# Nanobody replacements against a cupin superfamily protein

The target is a cupin superfamily protein from Gammaproteobacteria.

Target sequence: MDKILVEHHASPAKLEVIGVYDWPIWTRDVSTFPWHYEKREVCYFLEGEAIVTPDGGEPVTLGRGDFVTFPAGLSCTWDIRAPVRKHYDLG

Starting nanobody, numbered sequentially along the chain: EVQLQASGGGLVQAGGSLRLSCAASRSTFSSYLMGWYRQAPGKQRELVASIFRGGYTYYPDSVKGRFAISRDNAENTVYLQMNSLKPEDTAVYYCNTMTYDGSDFWGQGTQVTVSS

Co-folded model of the target and the binder:
Amino acid sequence: MDKILVEHHASPAKLEVIGVYDWPIWTRDVSTFPWHYEKREVCYFLEGEAIVTPDGGEPVTLGRGDFVTFPAGLSCTWDIRAPVRKHYDLG
Amino acid sequence: EVQLQASGGGLVQAGGSLRLSCAASRSTFSSYLMGWYRQAPGKQRELVASIFRGGYTYYPDSVKGRFAISRDNAENTVYLQMNSLKPEDTAVYYCNTMTYDGSDFWGQGTQVTVSS
Repeated sequence: MDKILVEHHASPAKLEVIGVYDWPIWTRDVSTFPWHYEKREVCYFLEGEAIVTPDGGEPVTLGRGDFVTFPAGLSCTWDIRAPVRKHYDLG
Repeated sequence: EVQLQASGGGLVQAGGSLRLSCAASRSTFSSYLMGWYRQAPGKQRELVASIFRGGYTYYPDSVKGRFAISRDNAENTVYLQMNSLKPEDTAVYYCNTMTYDGSDFWGQGTQVTVSS
């Protein structure tokens, strides 16, 4: 079973080595929407708060400082509670 | 600057069918998610169908089994086949597309009226 992987307060050294700040930006205002990950996505949250609930799974709260991996094939519902800004990379 | 043109609405008797279409007429972008929403008077806009670039679809329970979404990626066009229509389906229907960066674009609405 593929899970959302979350690293809260990701190390600045790790982020620099990976080059996270060179990745494109994703932004989304307060909203609720279904989502399906056709490819794995790795992202780093700069601002905001979102609750992401996998279909049939437990909700995950994500926010500033979280380094997150969404597995390929995941279906979920996003509930953005405060406007989100994040870097993202698709695998 | 994506321009969306929705069509196919109209008046139909309960139990009937309609097919909506929506084309992105000046697009060089690759849409990731396309969908249809509806809004009845005095109600909030609600999602009725979504389709992702790879073909994965989503429907809320209120329309599941009655509505079918499809897309033609070569023509940047999304379709909504609506079957077994009920008076409760009466609404203005809007198409929407979202790019990978989270930007979304809306089309003009098309009126669907289902008479009893």

All structures and outcomes here come from computation rather than experiment.

## 1. S103K

S103K, in CDR3, comes out ahead in the prediction. The starting nanobody has no reliable placement on the target, whereas this variant settles with K103 hydrogen-bonded to target T27. Lysine's longer reach may help seat the loop. This becomes the running best.

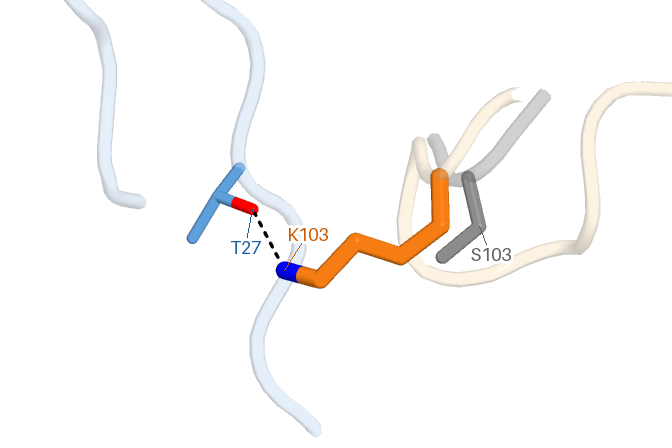
S103K beside target T27, with the old side chain gray, the new one orange and the target blue. These views use one predicted model apiece and draw its polar contacts as dashes; the discussion ignores those that don't recur across predictions.

## 2. R53S+G54S+K103P

R53S+G54S+K103P underperforms in silico. In the running best, CDR2 meets target E38 through a glancing contact from R53 and a backbone hydrogen bond from G54, while K103 bonds to target T27. The variant has no dependable pose. Proline may distort CDR3, but its effect cannot be separated from that of the serines.

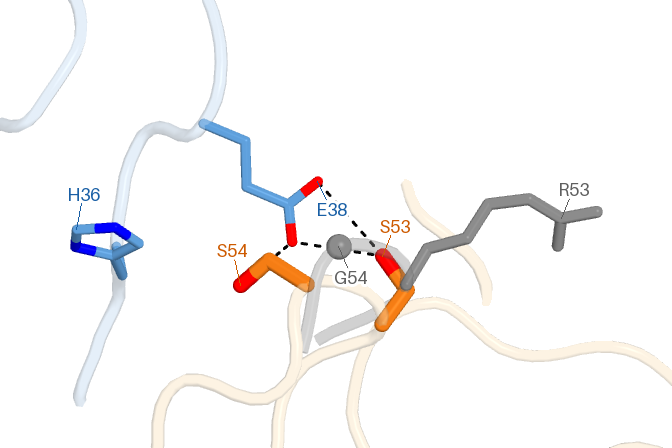
G54S and R53S with target H36 and E38.

## 3. S31F+L33E+K103S

S31F+L33E+K103S is predicted to be deleterious, and the binding pose becomes uncertain. In CDR1, S31 has no lasting contact, but L33 rests against target W35, where a charged glutamate is probably a poor substitute. The variant also undoes the favorable lysine at 103.

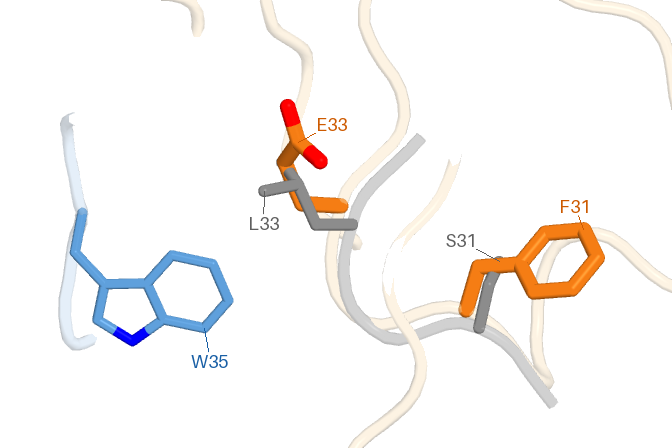
L33E and S31F with target W35.

## 4. G54A+Y58K+D101V

G54A+Y58K+D101V comes out behind in the prediction, with no convincing placement. Three contact sites change together: the G54 backbone bonds to target E38, Y58 in CDR2 lies against target P34, and D101 in CDR3 pairs backbone to backbone with target T27. Lysine may suit the nonpolar proline ring poorly, though any of the three could be responsible.

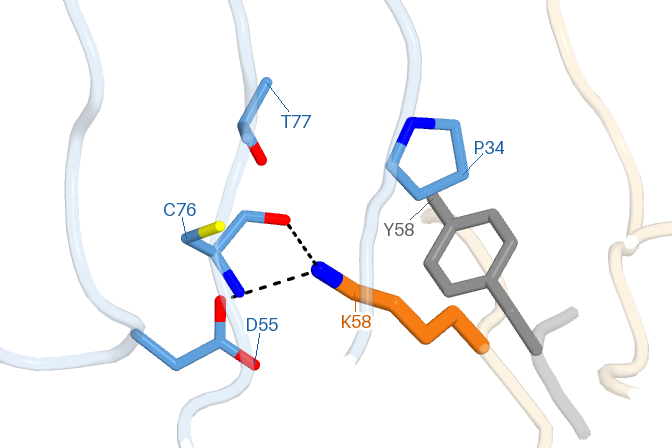
Y58K with target P34, D55, C76 and T77.

## 5. G54N

G54N is predicted to be neutral and is not kept. The backbone bond to target E38 gives way to light contact with target H36 and E38. Meanwhile, binder R53 gains a salt bridge to E38, Y56 settles against target S75, and the Y100 backbone switches its bond from target Y88 to W26. These shifts may offset the loss.

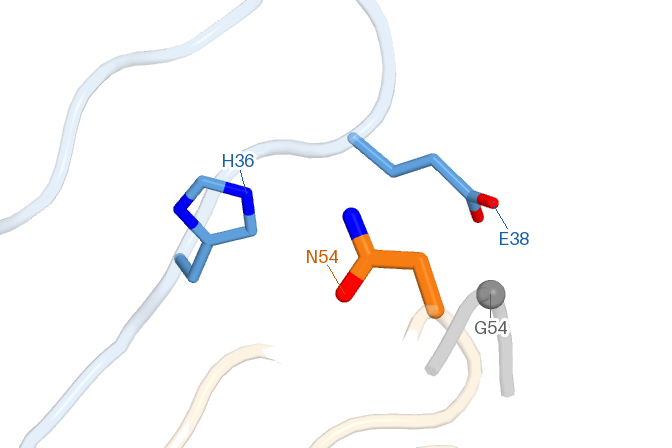
G54N with target H36 and E38.

## 6. K103N

K103N performs on a par with the running best in silico, so lysine stays. Asparagine loses the bond to target T27, and backbone bonds from binder Y100 to target Y88 and from G102 to target R28 also disappear. In exchange, binder Y32 and R53 engage target E38. The lysine's hydrogen bond therefore seems dispensable.

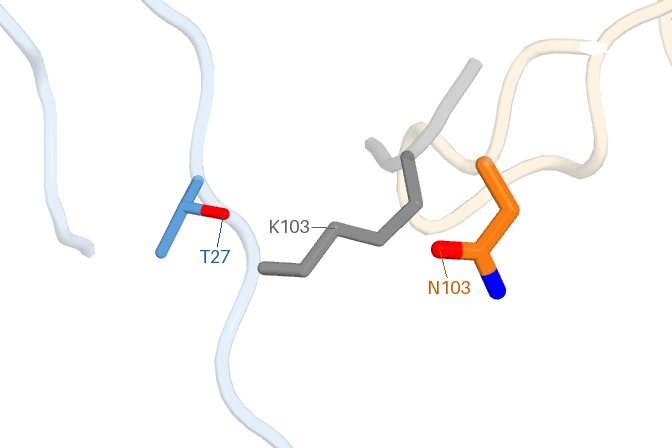
K103N with target T27.

## 7. Y32Q+G54L+G102S

Y32Q+G54L+G102S is expected to leave affinity about unchanged and is set aside. In CDR1, Q32 keeps tyrosine's contact with target W35 but loses its bond to the target H36 backbone. L54 retains the backbone bond to target E38 and adds packing against E38 and K39, while its CDR2 neighbors also close on E38. In CDR3, S102 bonds to the target T27 backbone, replacing glycine's bond to target R28, and D101 loses its pairing with T27. Gains and losses appear to cancel.

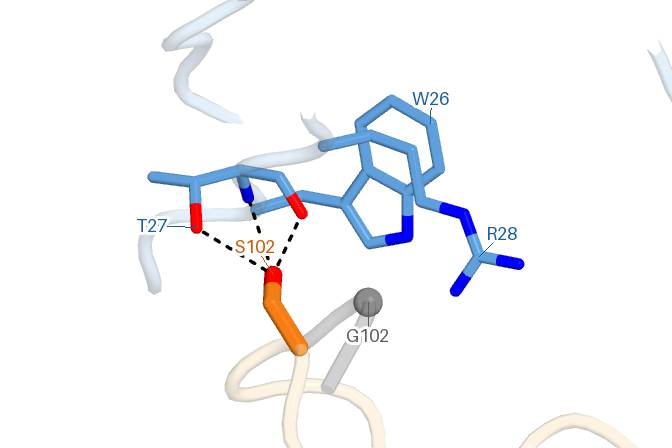
G102S with target W26, T27 and R28.

## 8. Y56G+M98E+Y100I

Y56G+M98E+Y100I falls far behind in the prediction and cannot be placed reliably. In the running best, Y56 in CDR2 lies against target H36 and bonds to S75. In CDR3, M98 contacts target R28 and W35, and Y100 meets target Y88 and L90. Removing two rings and adding a charge beside W35 plausibly strips away much of this packing.

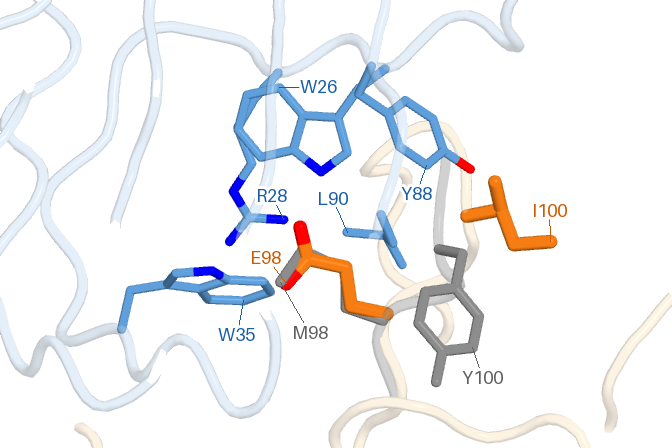
Y100I and M98E laid onto the earlier design's pose, with target W26, R28, W35, Y88 and L90.

## 9. G55S+Y58W

G55S+Y58W comes out level in the prediction and is not carried forward. Serine at CDR2 position 55 grazes target E38 as glycine does, and tryptophan covers target P34 as tyrosine does. The larger ring finds no new partner.

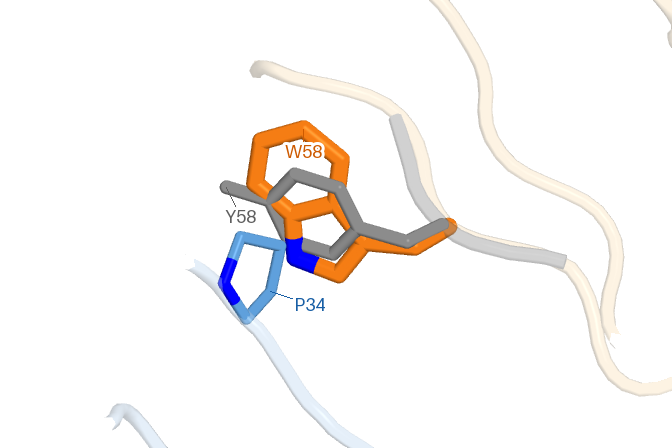
Y58W with target P34.

## 10. Y56H+Y100D+D104Q

Y56H+Y100D+D104Q is expected to reduce affinity sharply, and no clear pose emerges. Glutamine cannot reproduce the salt bridge from CDR3 D104 to target R28. Aspartate at 100 puts a charge where tyrosine meets target L90, and histidine at 56 may not reach target S75. Each is a plausible cost, but none is isolated.

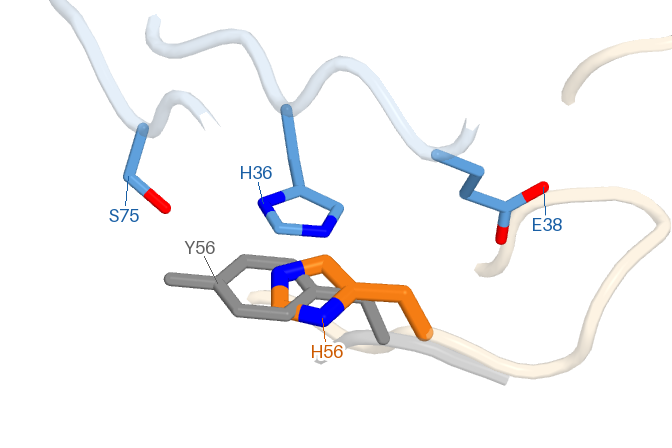
Y56H with target H36, E38 and S75.

## 11. G55Q

G55Q alone underperforms severely in silico, leaving the pose unresolved. Glycine only brushes target E38, so lost contacts do not explain the result. Since serine is tolerated alongside Y58W, this CDR2 turn may have room only for small residues.

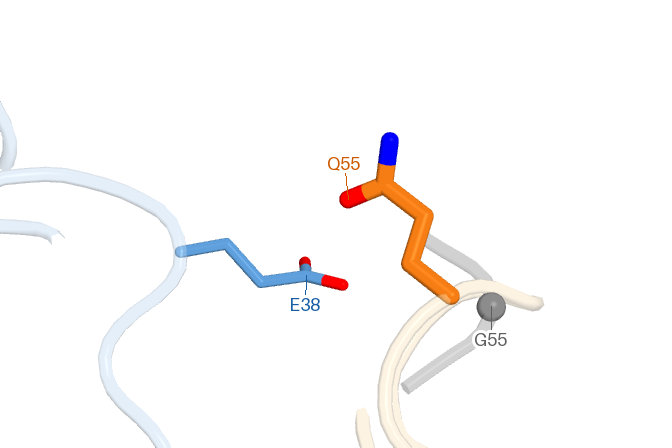
G55Q laid onto the earlier design's pose, with target E38.

## 12. F52T+Y100I

F52T+Y100I is predicted to be strongly deleterious, with no trustworthy pose. F52 in CDR2 normally sits against target W35 and H36, and Y100 against target L90. Short, branched side chains probably cannot cover the same surfaces as these rings.

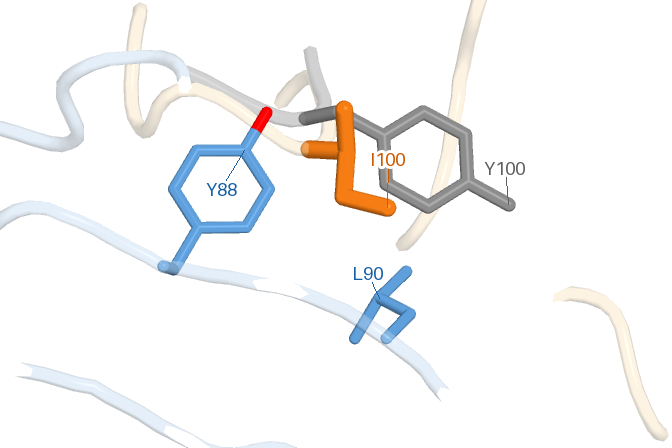
Y100I with target Y88 and L90.

## 13. F52V+Y56R

The prediction puts F52V+Y56R far behind, without a settled binding mode. Both original rings contact target H36, with F52 also reaching target W35 and Y56 bonding to target S75. Valine is smaller and arginine is flexible and charged, so the pair likely loses a close aromatic fit.

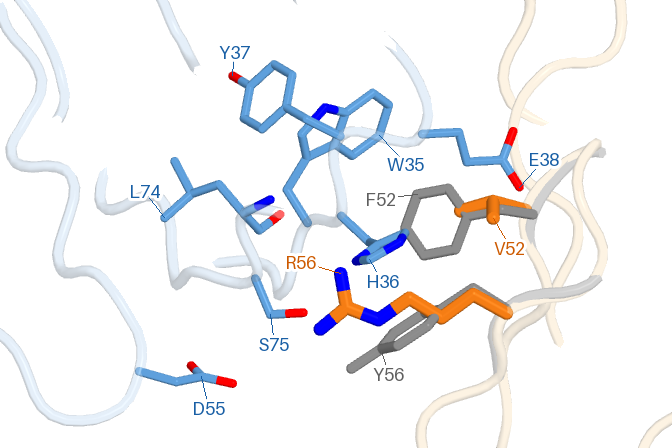
Y56R and F52V laid onto the earlier design's pose, with target residues including W35, H36, E38 and S75.

## 14. G102F

A large drop in affinity is expected from G102F. Glycine's backbone bonds to target R28, whereas the variant finds no reliable placement. Serine is tolerated here in variant 7, which suggests that a bulky ring crowds CDR3 where it runs along the target strand.

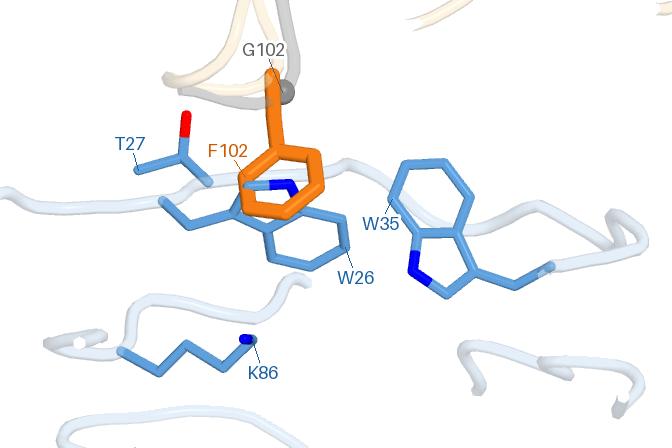
G102F laid onto the earlier design's pose, with target W26, T27, W35 and K86.

## 15. L33M+Y58V

L33M+Y58V outperforms the running best in silico and takes its place. Position 33 trades packing against target W35 for a light touch on P34, while the compact V58 keeps tyrosine's contact with that proline. Binder Y32 gains packing and a hydrogen bond at target E38, and Y56 closes against target S75, although Y100 loses its backbone bond to target Y88. The benefit may come from a reseating of the loops, and neither replacement can be credited alone.

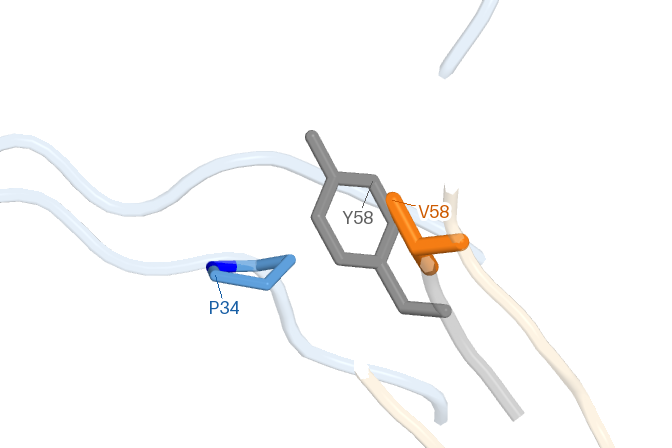
Y58V with target P34.

## 16. T28L+M34L+T99R

T28L+M34L+T99R is expected to enhance affinity greatly and becomes the running best. Binder positions 28 and 34 in CDR1 make no persistent target contact before or after, and CDR3 position 99 only skims target W35 in either form. Binder M33 now rests more fully against target P34, but the contacts do not explain so large a gain. An effect on loop shape is possible.

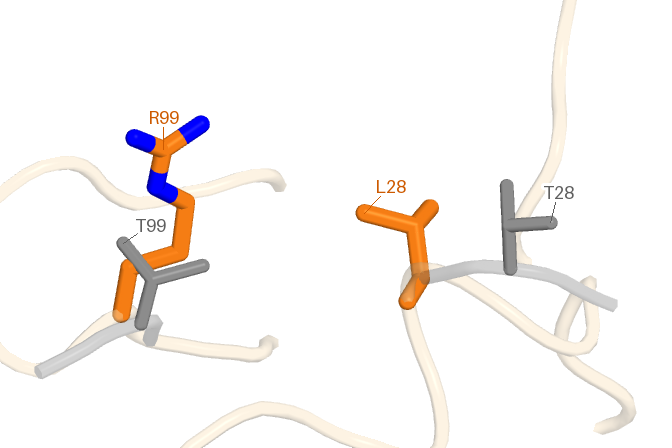
T99R and T28L, with no target residue close enough to be drawn.

## 17. M33R+Y100L

M33R+Y100L underperforms by a wide margin in silico. Where methionine lies against target P34, arginine bonds to that residue's backbone and contacts W35, but also brings its positive charge near target R28. L100 keeps the backbone bond to target W26 and contact with L90. However, it loses the packing that tyrosine now makes against target W35, E41 and Y88, along with a hydrogen bond to E41. Repulsion and lost aromatic contact may both contribute.

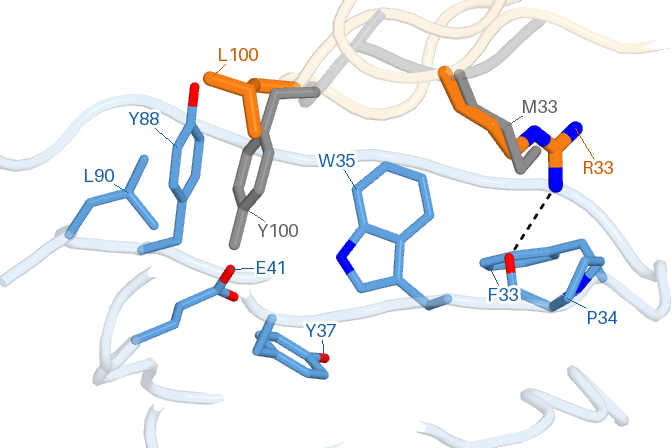
Y100L and M33R with target residues including P34, W35, E41, Y88 and L90.

## The final design and the target's preferences

The overall best is variant 16, which carries T28L+L33M+M34L+Y58V+T99R+S103K. It comes out far ahead of the start in the prediction and has a confidently modelled interface.

Final sequence: EVQLQASGGGLVQAGGSLRLSCAASRSLFSSYMLGWYRQAPGKQRELVASIFRGGYTVYPDSVKGRFAISRDNAENTVYLQMNSLKPEDTAVYYCNTMRYDGKDFWGQGTQVTVSS

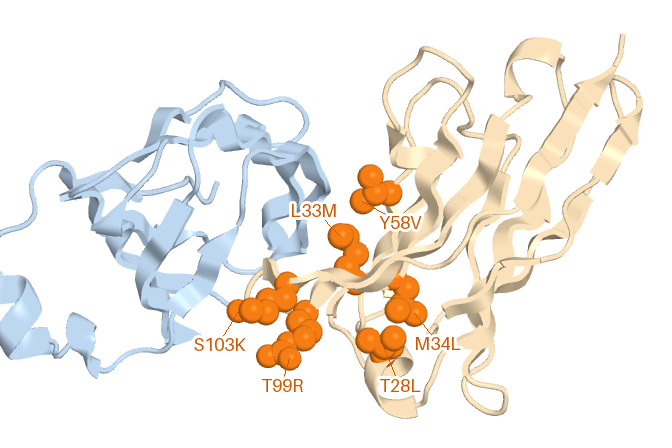
The final complex, with the target pale blue, the binder pale orange and side chains that differ from the start as orange spheres.

The predictions favor aromatic and nonpolar cover over target P34, W35 and H36. Binder Y32, F52, M98 and Y100 surround W35, while F52 and Y56 meet H36. Tyrosine appears especially suited to position 100, where it also reaches target E41, Y88 and L90, although it is never replaced alone. Target P34 is covered by binder M33, V58 and framework L47, and position 58 needs no ring.

Polar contacts border this patch. The backbone of binder residues 100 to 102 bonds to target W26, T27 and R28, and binder D104 supplies a negative charge for R28. Target E38 takes hydrogen bonds from binder Y32 and the backbone of G54, both positions that tolerate some change.

The predictions also favor keeping L28, L34 and R99 together in the binder, and lysine or asparagine over serine at 103. They most directly disfavor large side chains at 55 and 102. On the less certain evidence of combined replacements, they also disfavor charge at 33 or 98 and loss of the rings at 52, 56 and 100.